# Reading a Minibinder Interface, Change by Change

The target is an adenylate/guanylate cyclase domain-containing protein from Ruegeria, and the sequence shown may be one domain of it.

Target sequence: MGGKRANATVLFCDIRGFTALSENLAPEATIDLLNTFYTLMFEAVTSNGGIVSLMLGDGLMALFGVPQPLNNTAQCAVAAGHEMHSMIEMLNQDRLADGERNLRIGIGIATGEVVAGYAGTDNRATYTCIGSAVNLAARLEAETQNTGSRILVDQETLDLLDGVDIQETFGGTQIKGFSDPLDIHAL

Starting binder sequence: MVEDAVRFFEKLGLKVEVDEHNGKTFIDGYGPNGELVAWFIITPNSILFMYYDPDKDEFFVSVVLR

In silico complex, binder last:
Amino acid sequence: MGGKRANATVLFCDIRGFTALSENLAPEATIDLLNTFYTLMFEAVTSNGGIVSLMLGDGLMALFGVPQPLNNTAQCAVAAGHEMHSMIEMLNQDRLADGERNLRIGIGIATGEVVAGYAGTDNRATYTCIGSAVNLAARLEAETQNTGSRILVDQETLDLLDGVDIQETFGGTQIKGFSDPLDIHAL
Amino acid sequence: MVEDAVRFFEKLGLKVEVDEHNGKTFIDGYGPNGELVAWFIITPNSILFMYYDPDKDEFFVSVVLR
């Protein structure tokens, strides 16, 4: 089954400093932490109409508006991003009570045309997509470490949001793979 | 492994750009029309590979945990 062109909102999420965190954990504790992390993140994504396309060890990629269309995929993705942070904050309250270090996550969100479909070279199919929006979302997530932001979004995503509270705008950001500088926005 | 990924994309006929940022390595592969059709994201904890062949309309995705 080939790809279909569609407009989608893509979200990347990663645990900041996971390597250092996991070095101080027994393997069983690392697995338990990741299972808890994914359980919470899957709930935040799916309750807001998204799907988790890829699990990346200490992170994930989620899609909104594919395979099924959504009304305002950008709003759904941003709502999911805020819920993901809220769930981490609640988890951290339990972790603090147990004397454990806080988890921190970064989230990058971008909207644009993608080619979406099943990656099928074996009997297991993964639904995913490719396009500049995917690459940009991943780079925005990585950039949260530099900016200290919780969620970074591109201009296309911001333009589709209603009533959003912008914490900061980083204008004229040069991102490799994009010929023109981009405005990125912390929410 | 970055050099191997670059060579692999070059064998596919892609223009390759490499960017290292905050402990992540992005290796982007561009088709002849300048479209992004392939990439690796390499982190301490995972390697994500994605490739779309527009001629065959086929997706390839691989995630390797480290």

Every structure here is modelled, and every verdict on a change comes from computed predictions about the interface, not from measured binding.

## 1. Phe26Tyr

Q: The starting design serves as the first parent sequence. Its Phe26, on strand 2 of the binder, lies against the target's Ala138, Arg139 and Ala142. What happens when the ring gains a hydroxyl through Phe26Tyr?

A: Computed binding stays about level, so the parent sequence is kept. Tyr26 still rests on the target's Arg139 but loses the two alanines. Tyrosine keeps the aromatic ring, which may be why the swap is tolerated.

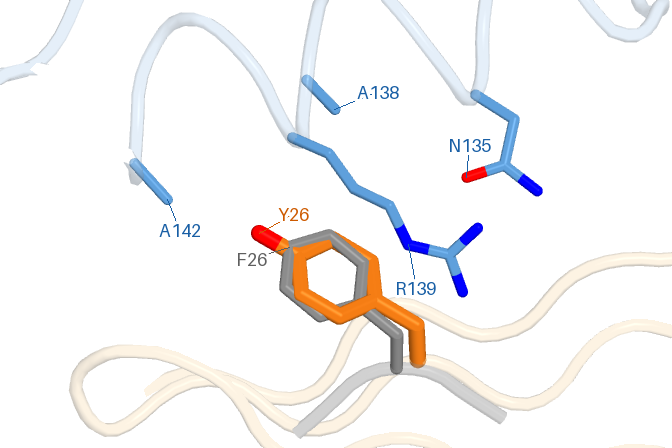
Close-up of Phe26Tyr, with the old side chain in gray, the new one in orange and the target's Asn135, Ala138, Arg139 and Ala142 in blue. Dashes in these pictures mark polar contacts in a single prediction; the text counts only contacts that most of the models share.

## 2. His21Lys

Q: His21, on the binder's strand 1, touches the target's Ala142 and Glu143 and hydrogen-bonds to Glu143 and Asn146. How does the mutant His21Lys compare?

A: There is no real shift in predicted binding, and the parent sequence stands. Lys21 forms a salt bridge with the target's Glu143, but the contacts with Ala142 and Asn146 go. The gain in charge pairing probably offsets what is lost.

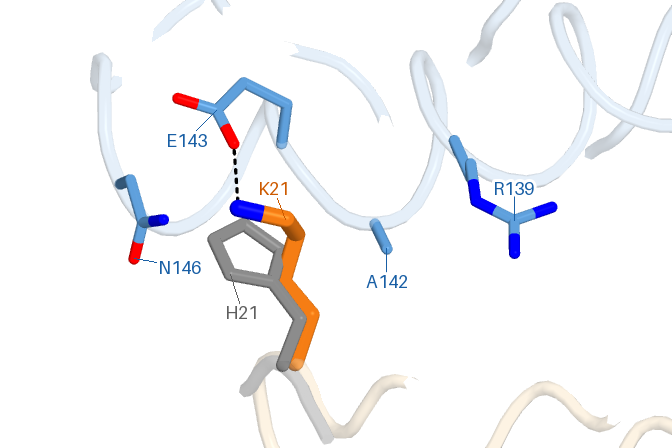
Close-up of His21Lys beside the target's Arg139, Ala142, Glu143 and Asn146.

## 3. His21Val and Asn45His

Q: This mutant makes two changes. His21Val replaces the same strand 1 histidine with a small nonpolar side chain. Asn45His alters a binder loop, where Asn45 hydrogen-bonds to the target's Thr19 and Asp58. What is the joint effect?

A: The predicted effect is positive, and both changes pass into the parent sequence. Val21 keeps only the target's Ala142. His45 now reaches Phe18 as well as Thr19 and Asp58, and still hydrogen-bonds to Thr19. The larger, aromatic histidine may suit the neighborhood of Phe18, but the pair was tested together, so neither change can claim the gain.

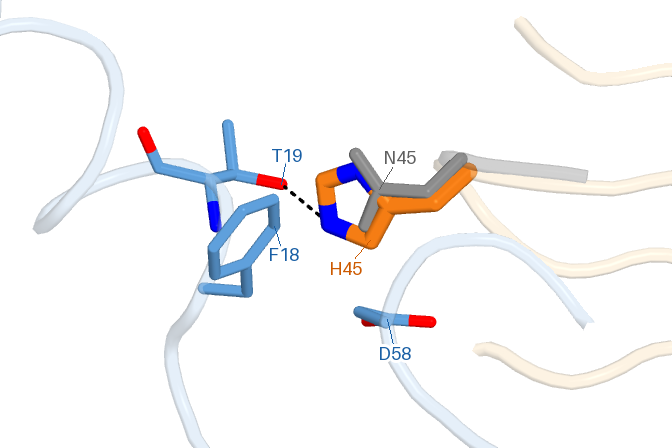
Close-up of Asn45His beside the target's Phe18, Thr19 and Asp58.

## 4. Tyr30Asn

Q: Tyr30, on the binder's strand 2, only grazes the target's Gly177. What does Tyr30Asn do?

A: Computed binding hardly moves, and the parent sequence remains in place. Asn30 has no lasting contact with the target, while a few contacts shift elsewhere, with the binder's Trp39 trading the target's Gly131 for Ala138. Tyr30 had little contact to lose, which probably explains the flat result.

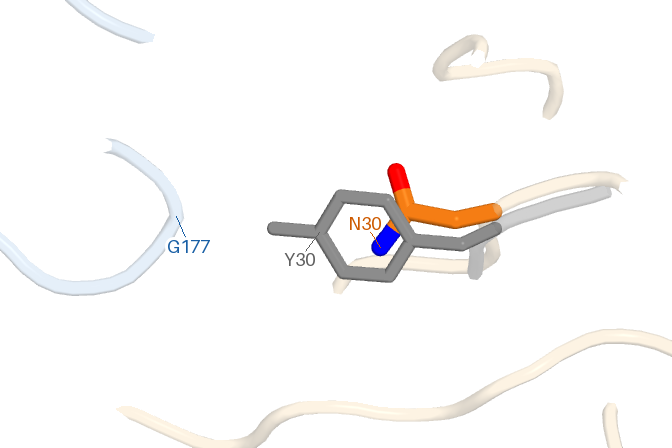
Close-up of Tyr30Asn beside the target's Gly177.

## 5. Phe26Thr

Q: Phe26 still covers the target's Ala138, Arg139 and Ala142 in the current parent sequence. What if a small, polar threonine takes its place?

A: Phe26Thr is predicted to diminish binding, and it is dropped. Thr26 holds no steady contact with the target, and the binder's Trp39 also lets go of Ile130 and Gly131 while picking up Phe12 and Ala138. The likely reason is size: threonine is too small to replace the phenylalanine's nonpolar surface.

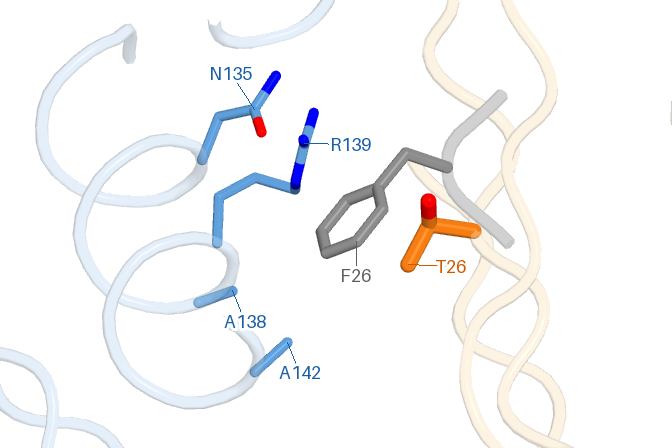
Close-up of Phe26Thr beside the target's Asn135, Ala138, Arg139 and Ala142.

## 6. Asp57Ser

Q: Asp57, on the binder's strand 5, sits against the target's Gly2, and its side chain hydrogen-bonds to the backbone of Gly3. How does Asp57Ser fare?

A: The prediction is neutral, so the parent sequence does not change. Ser57 makes only slight contact with the target's Met1 and Gly2, and the hydrogen bond to Gly3 is gone. It seems that this bond contributes little to the prediction.

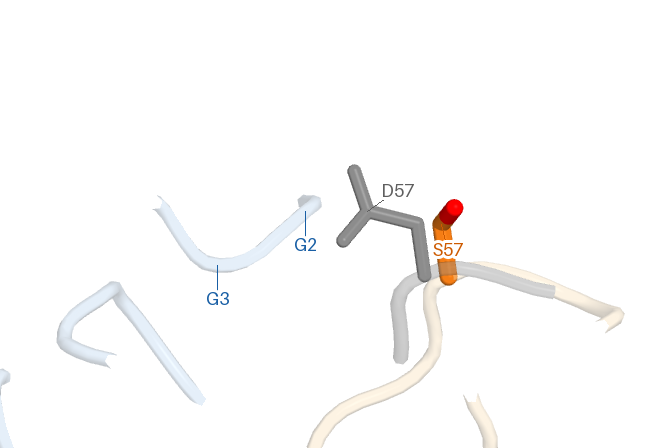
Close-up of Asp57Ser beside the target's Gly2 and Gly3.

## 7. Val21Tyr and Phe26Leu

Q: Two strand 2 and strand 1 positions change at once here. Val21, which touches the target's Ala142, becomes tyrosine, and Phe26, which lies on Ala138, Arg139 and Ala142, becomes leucine. What follows?

A: Computed binding goes down by a large margin, and neither change is kept. Tyr21 still meets the target's Ala142, while Leu26 holds on to Arg139 alone. Leucine is nonpolar but lacks an aromatic ring, which may matter at position 26. The bulkier Tyr21 could equally be at fault, and this mutant cannot separate them.

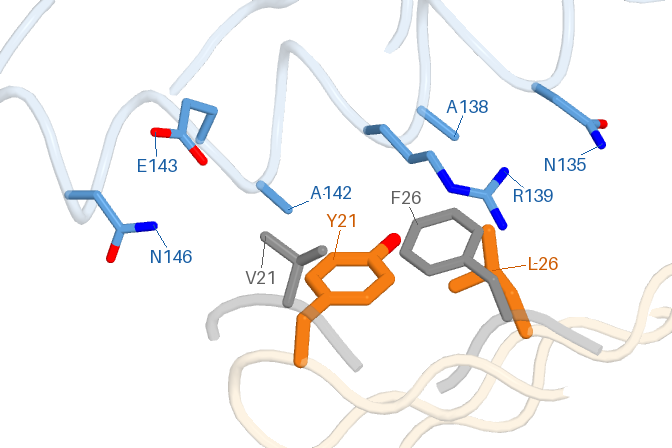
Close-up of Val21Tyr and Phe26Leu beside the target's Asn135, Ala138, Arg139, Ala142, Glu143 and Asn146.

## 8. Phe59Leu

Q: Phe59, on the binder's strand 5, spreads over the target's Gly3, Ala116, Gly117, Tyr118, Ala119 and Thr128. What does the smaller Phe59Leu do there?

A: This change is predicted to boost binding, and it joins the parent sequence. Leu59 touches fewer residues, namely the target's Val115, Ala119 and Ile130, and the binder's Leu36 and Met50 gain contacts with Ser132 and Ile130. All three of Leu59's partners are nonpolar, so a compact aliphatic side chain may match them well.

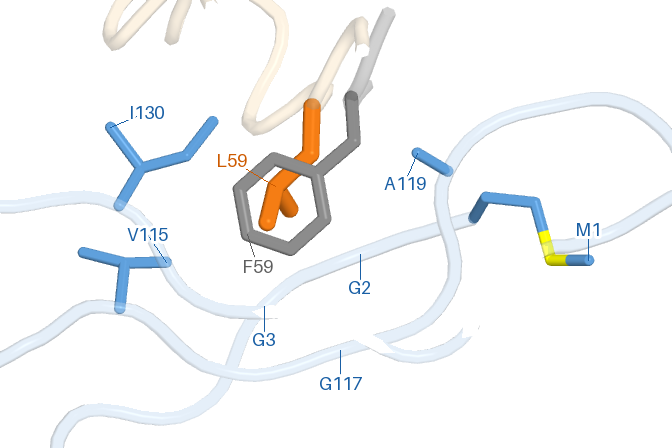
Close-up of Phe59Leu beside the target's Met1, Gly2, Gly3, Val115, Gly117, Ala119 and Ile130.

## 9. Trp39Ala and Phe60Leu

Q: Trp39, on the binder's strand 3, covers the target's Ile130, Gly131, Val134 and Asn135. Phe60, on strand 5, lightly meets Ala119 and Ile130. What comes of the mutant with Trp39Ala and Phe60Leu together?

A: Predicted binding is essentially unchanged, and the parent sequence carries on as before. Ala39 has only faint contact with the target's Ile130 and Asn135, and Leu60 only with Ala119. The contacts do not explain how so much tryptophan surface can go at no predicted cost.

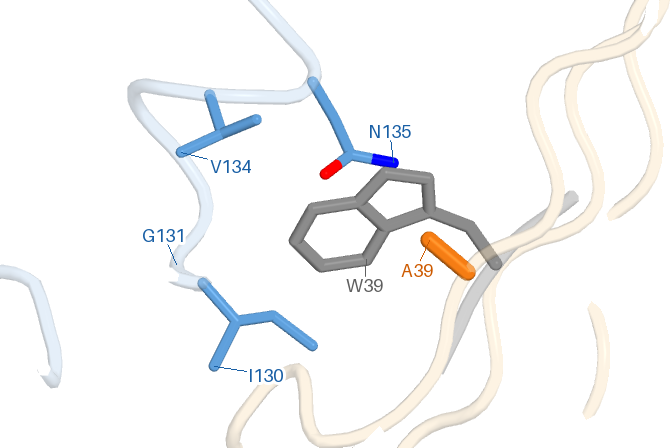
Close-up of Trp39Ala beside the target's Ile130, Gly131, Val134 and Asn135.

## 10. Asp28Asn

Q: Asp28, on the binder's strand 2, hydrogen-bonds to the target's Asn135 and forms a salt bridge with Arg139. What does removing its charge through Asp28Asn do?

A: The computed result is a near tie, and the parent sequence keeps its aspartate. Asn28 retains the hydrogen bond to the target's Asn135 but not the salt bridge. The binder's Glu17 gains a hydrogen bond to the backbone of Gly177, which might partly compensate.

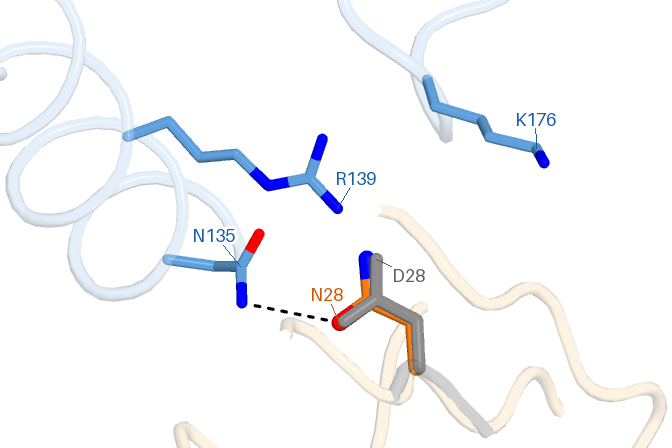
Close-up of Asp28Asn beside the target's Asn135, Arg139 and Lys176.

## 11. Asp57Glu and Phe60Tyr

Q: Asp57 touches the target's Gly2 and hydrogen-bonds to the backbone of Gly3, while Phe60 has light contact with Ala119 and Ile130. How does the mutant joining Asp57Glu and Phe60Tyr compare?

A: Computed binding holds steady, so neither change is adopted. Glu57 keeps a link to the target's Gly3 only from backbone to backbone, and Tyr60 sits much as Phe60 did. Both swaps are conservative, the first in charge and the second in aromaticity, which fits a flat result.

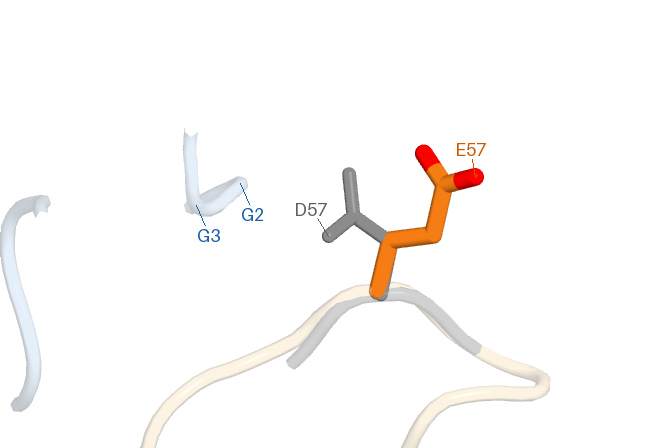
Close-up of Asp57Glu beside the target's Gly2 and Gly3.

## 12. Val37Leu

Q: Val37, on the binder's strand 3, has no steady contact with the target. Does lengthening it through Val37Leu alter anything?

A: It does: computed binding goes up, and Leu37 enters the parent sequence. The new side chain makes only a glancing contact with the target's Ile130. That is too little to account for the gain, so the cause stays open.

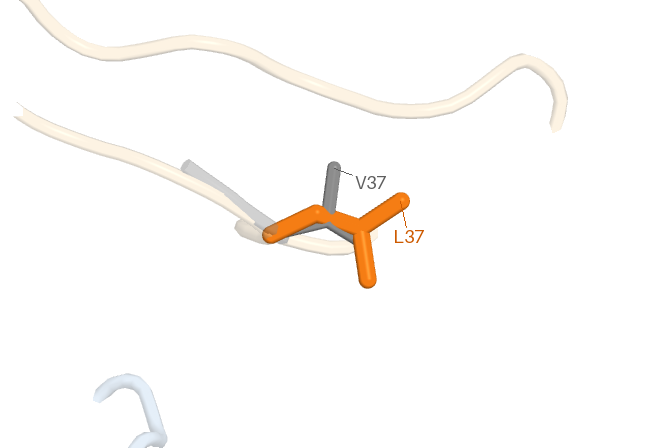
Close-up of Val37Leu, where no target residue is close enough to be drawn.

## 13. Asp57Ala and Val63Phe

Q: Both changes fall on the binder's strand 5. Asp57 has its contacts with the target's Gly2 and Gly3, and Val63 rests on Leu56. What do Asp57Ala and Val63Phe do together?

A: The predicted effect is strongly negative, and the parent sequence is retained. Ala57 keeps a backbone-to-backbone hydrogen bond with the target's Gly3, and Phe63 still meets Leu56, while the binder's His45 loses Asp58. Since Asp57Ser alone was neutral, the bulk of Phe63 is the likelier problem, though this mutant does not prove it.

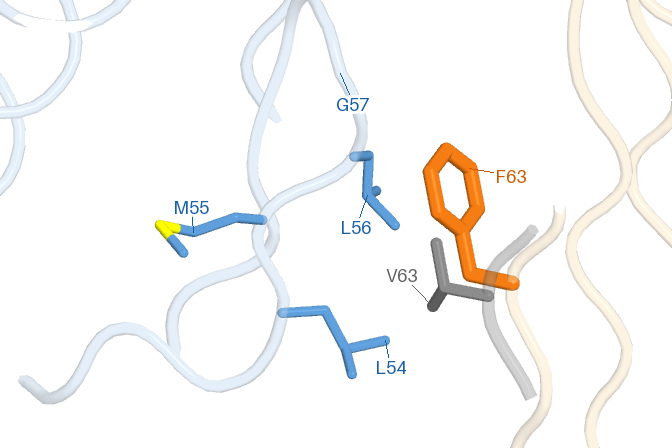
Close-up of Val63Phe beside the target's Leu54, Met55, Leu56 and Gly57.

## 14. Asp28Asn, with Leu37 present

Q: Asp28Asn returns, now in a parent sequence that carries Leu37. Asp28 again pairs with the target's Asn135 and Arg139. What is the outcome in this setting?

A: This time the change is predicted to diminish binding, and Asp28 stays. The contacts match those seen before: Asn28 keeps the target's Asn135 and loses the salt bridge with Arg139. Losing that charge pair may carry a cost, but the contacts do not show why it appears only here.

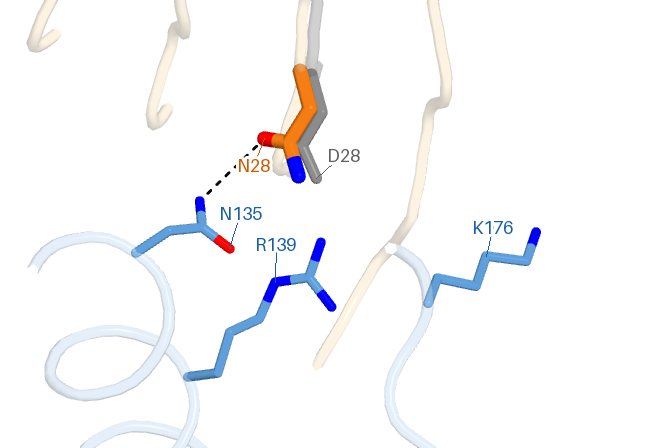
Close-up of Asp28Asn beside the target's Asn135, Arg139 and Lys176.

## 15. Phe26Ser and Leu37Phe

Q: Phe26 lies on the target's Ala138 and Arg139, and Leu37 brushes Ile130. What does the mutant with Phe26Ser and Leu37Phe do?

A: Computed binding goes down sharply, and both changes are rejected. Ser26 has no steady contact with the target, while Phe37 touches Ile130 as lightly as Leu37 did. The binder's Tyr30 gains a hydrogen bond to Asn135, evidently not enough to compensate. Serine is small and polar, like the threonine that also did poorly at position 26, but Phe37 may share the blame.

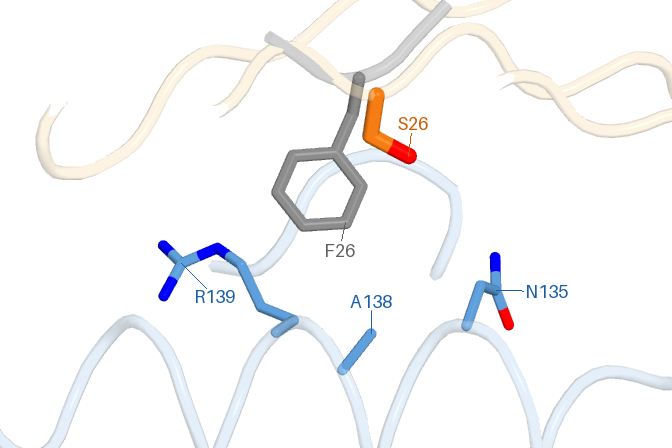
Close-up of Phe26Ser beside the target's Asn135, Ala138 and Arg139.

## The final sequence

Q: Which design comes out on top?

A: It is the parent sequence left after the last mutant, carrying His21Val, Asn45His, Phe59Leu and Val37Leu. Its predicted binding is far better than that of the starting design.

Final binder sequence: MVEDAVRFFEKLGLKVEVDEVNGKTFIDGYGPNGELLAWFIITPHSILFMYYDPDKDELFVSVVLR

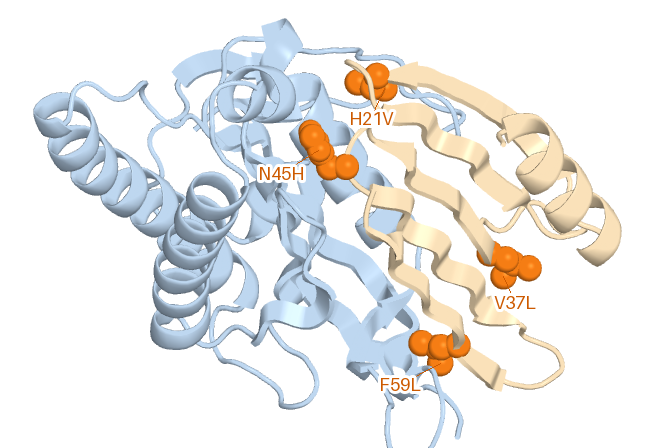
The whole final complex, with the target in pale blue, the binder in pale orange and the side chains that differ from the start as orange spheres.

## What this target wants from a binder

Q: Which positions carry the interface, and what should fill them?

A: The predictions favor a large aromatic side chain at binder position 26, against the target's Ala138 and Arg139. Phenylalanine and tyrosine score alike, threonine does worse, and serine and leucine appear only in poor pairs. At position 59, leucine is favored over phenylalanine beside the target's Val115, Ala119 and Ile130. Leucine also helps at position 37, for reasons the contacts leave unclear.

Valine at 21 and histidine at 45 are favored as a pair, with their separate shares unknown. Aspartate is the safer choice at 28, where it can pair with the target's Arg139, although its loss was harmful in only one of two settings. Positions 30 and 57 look tolerant, since Tyr30Asn and Asp57Ser are both neutral. Even Trp39 could become alanine, alongside Phe60Leu, at no predicted cost.

What the predictions advise against most clearly is a small polar side chain at 26. They also urge caution with tyrosine at 21, phenylalanine at 37 and phenylalanine at 63, each seen only in a pair that did much worse.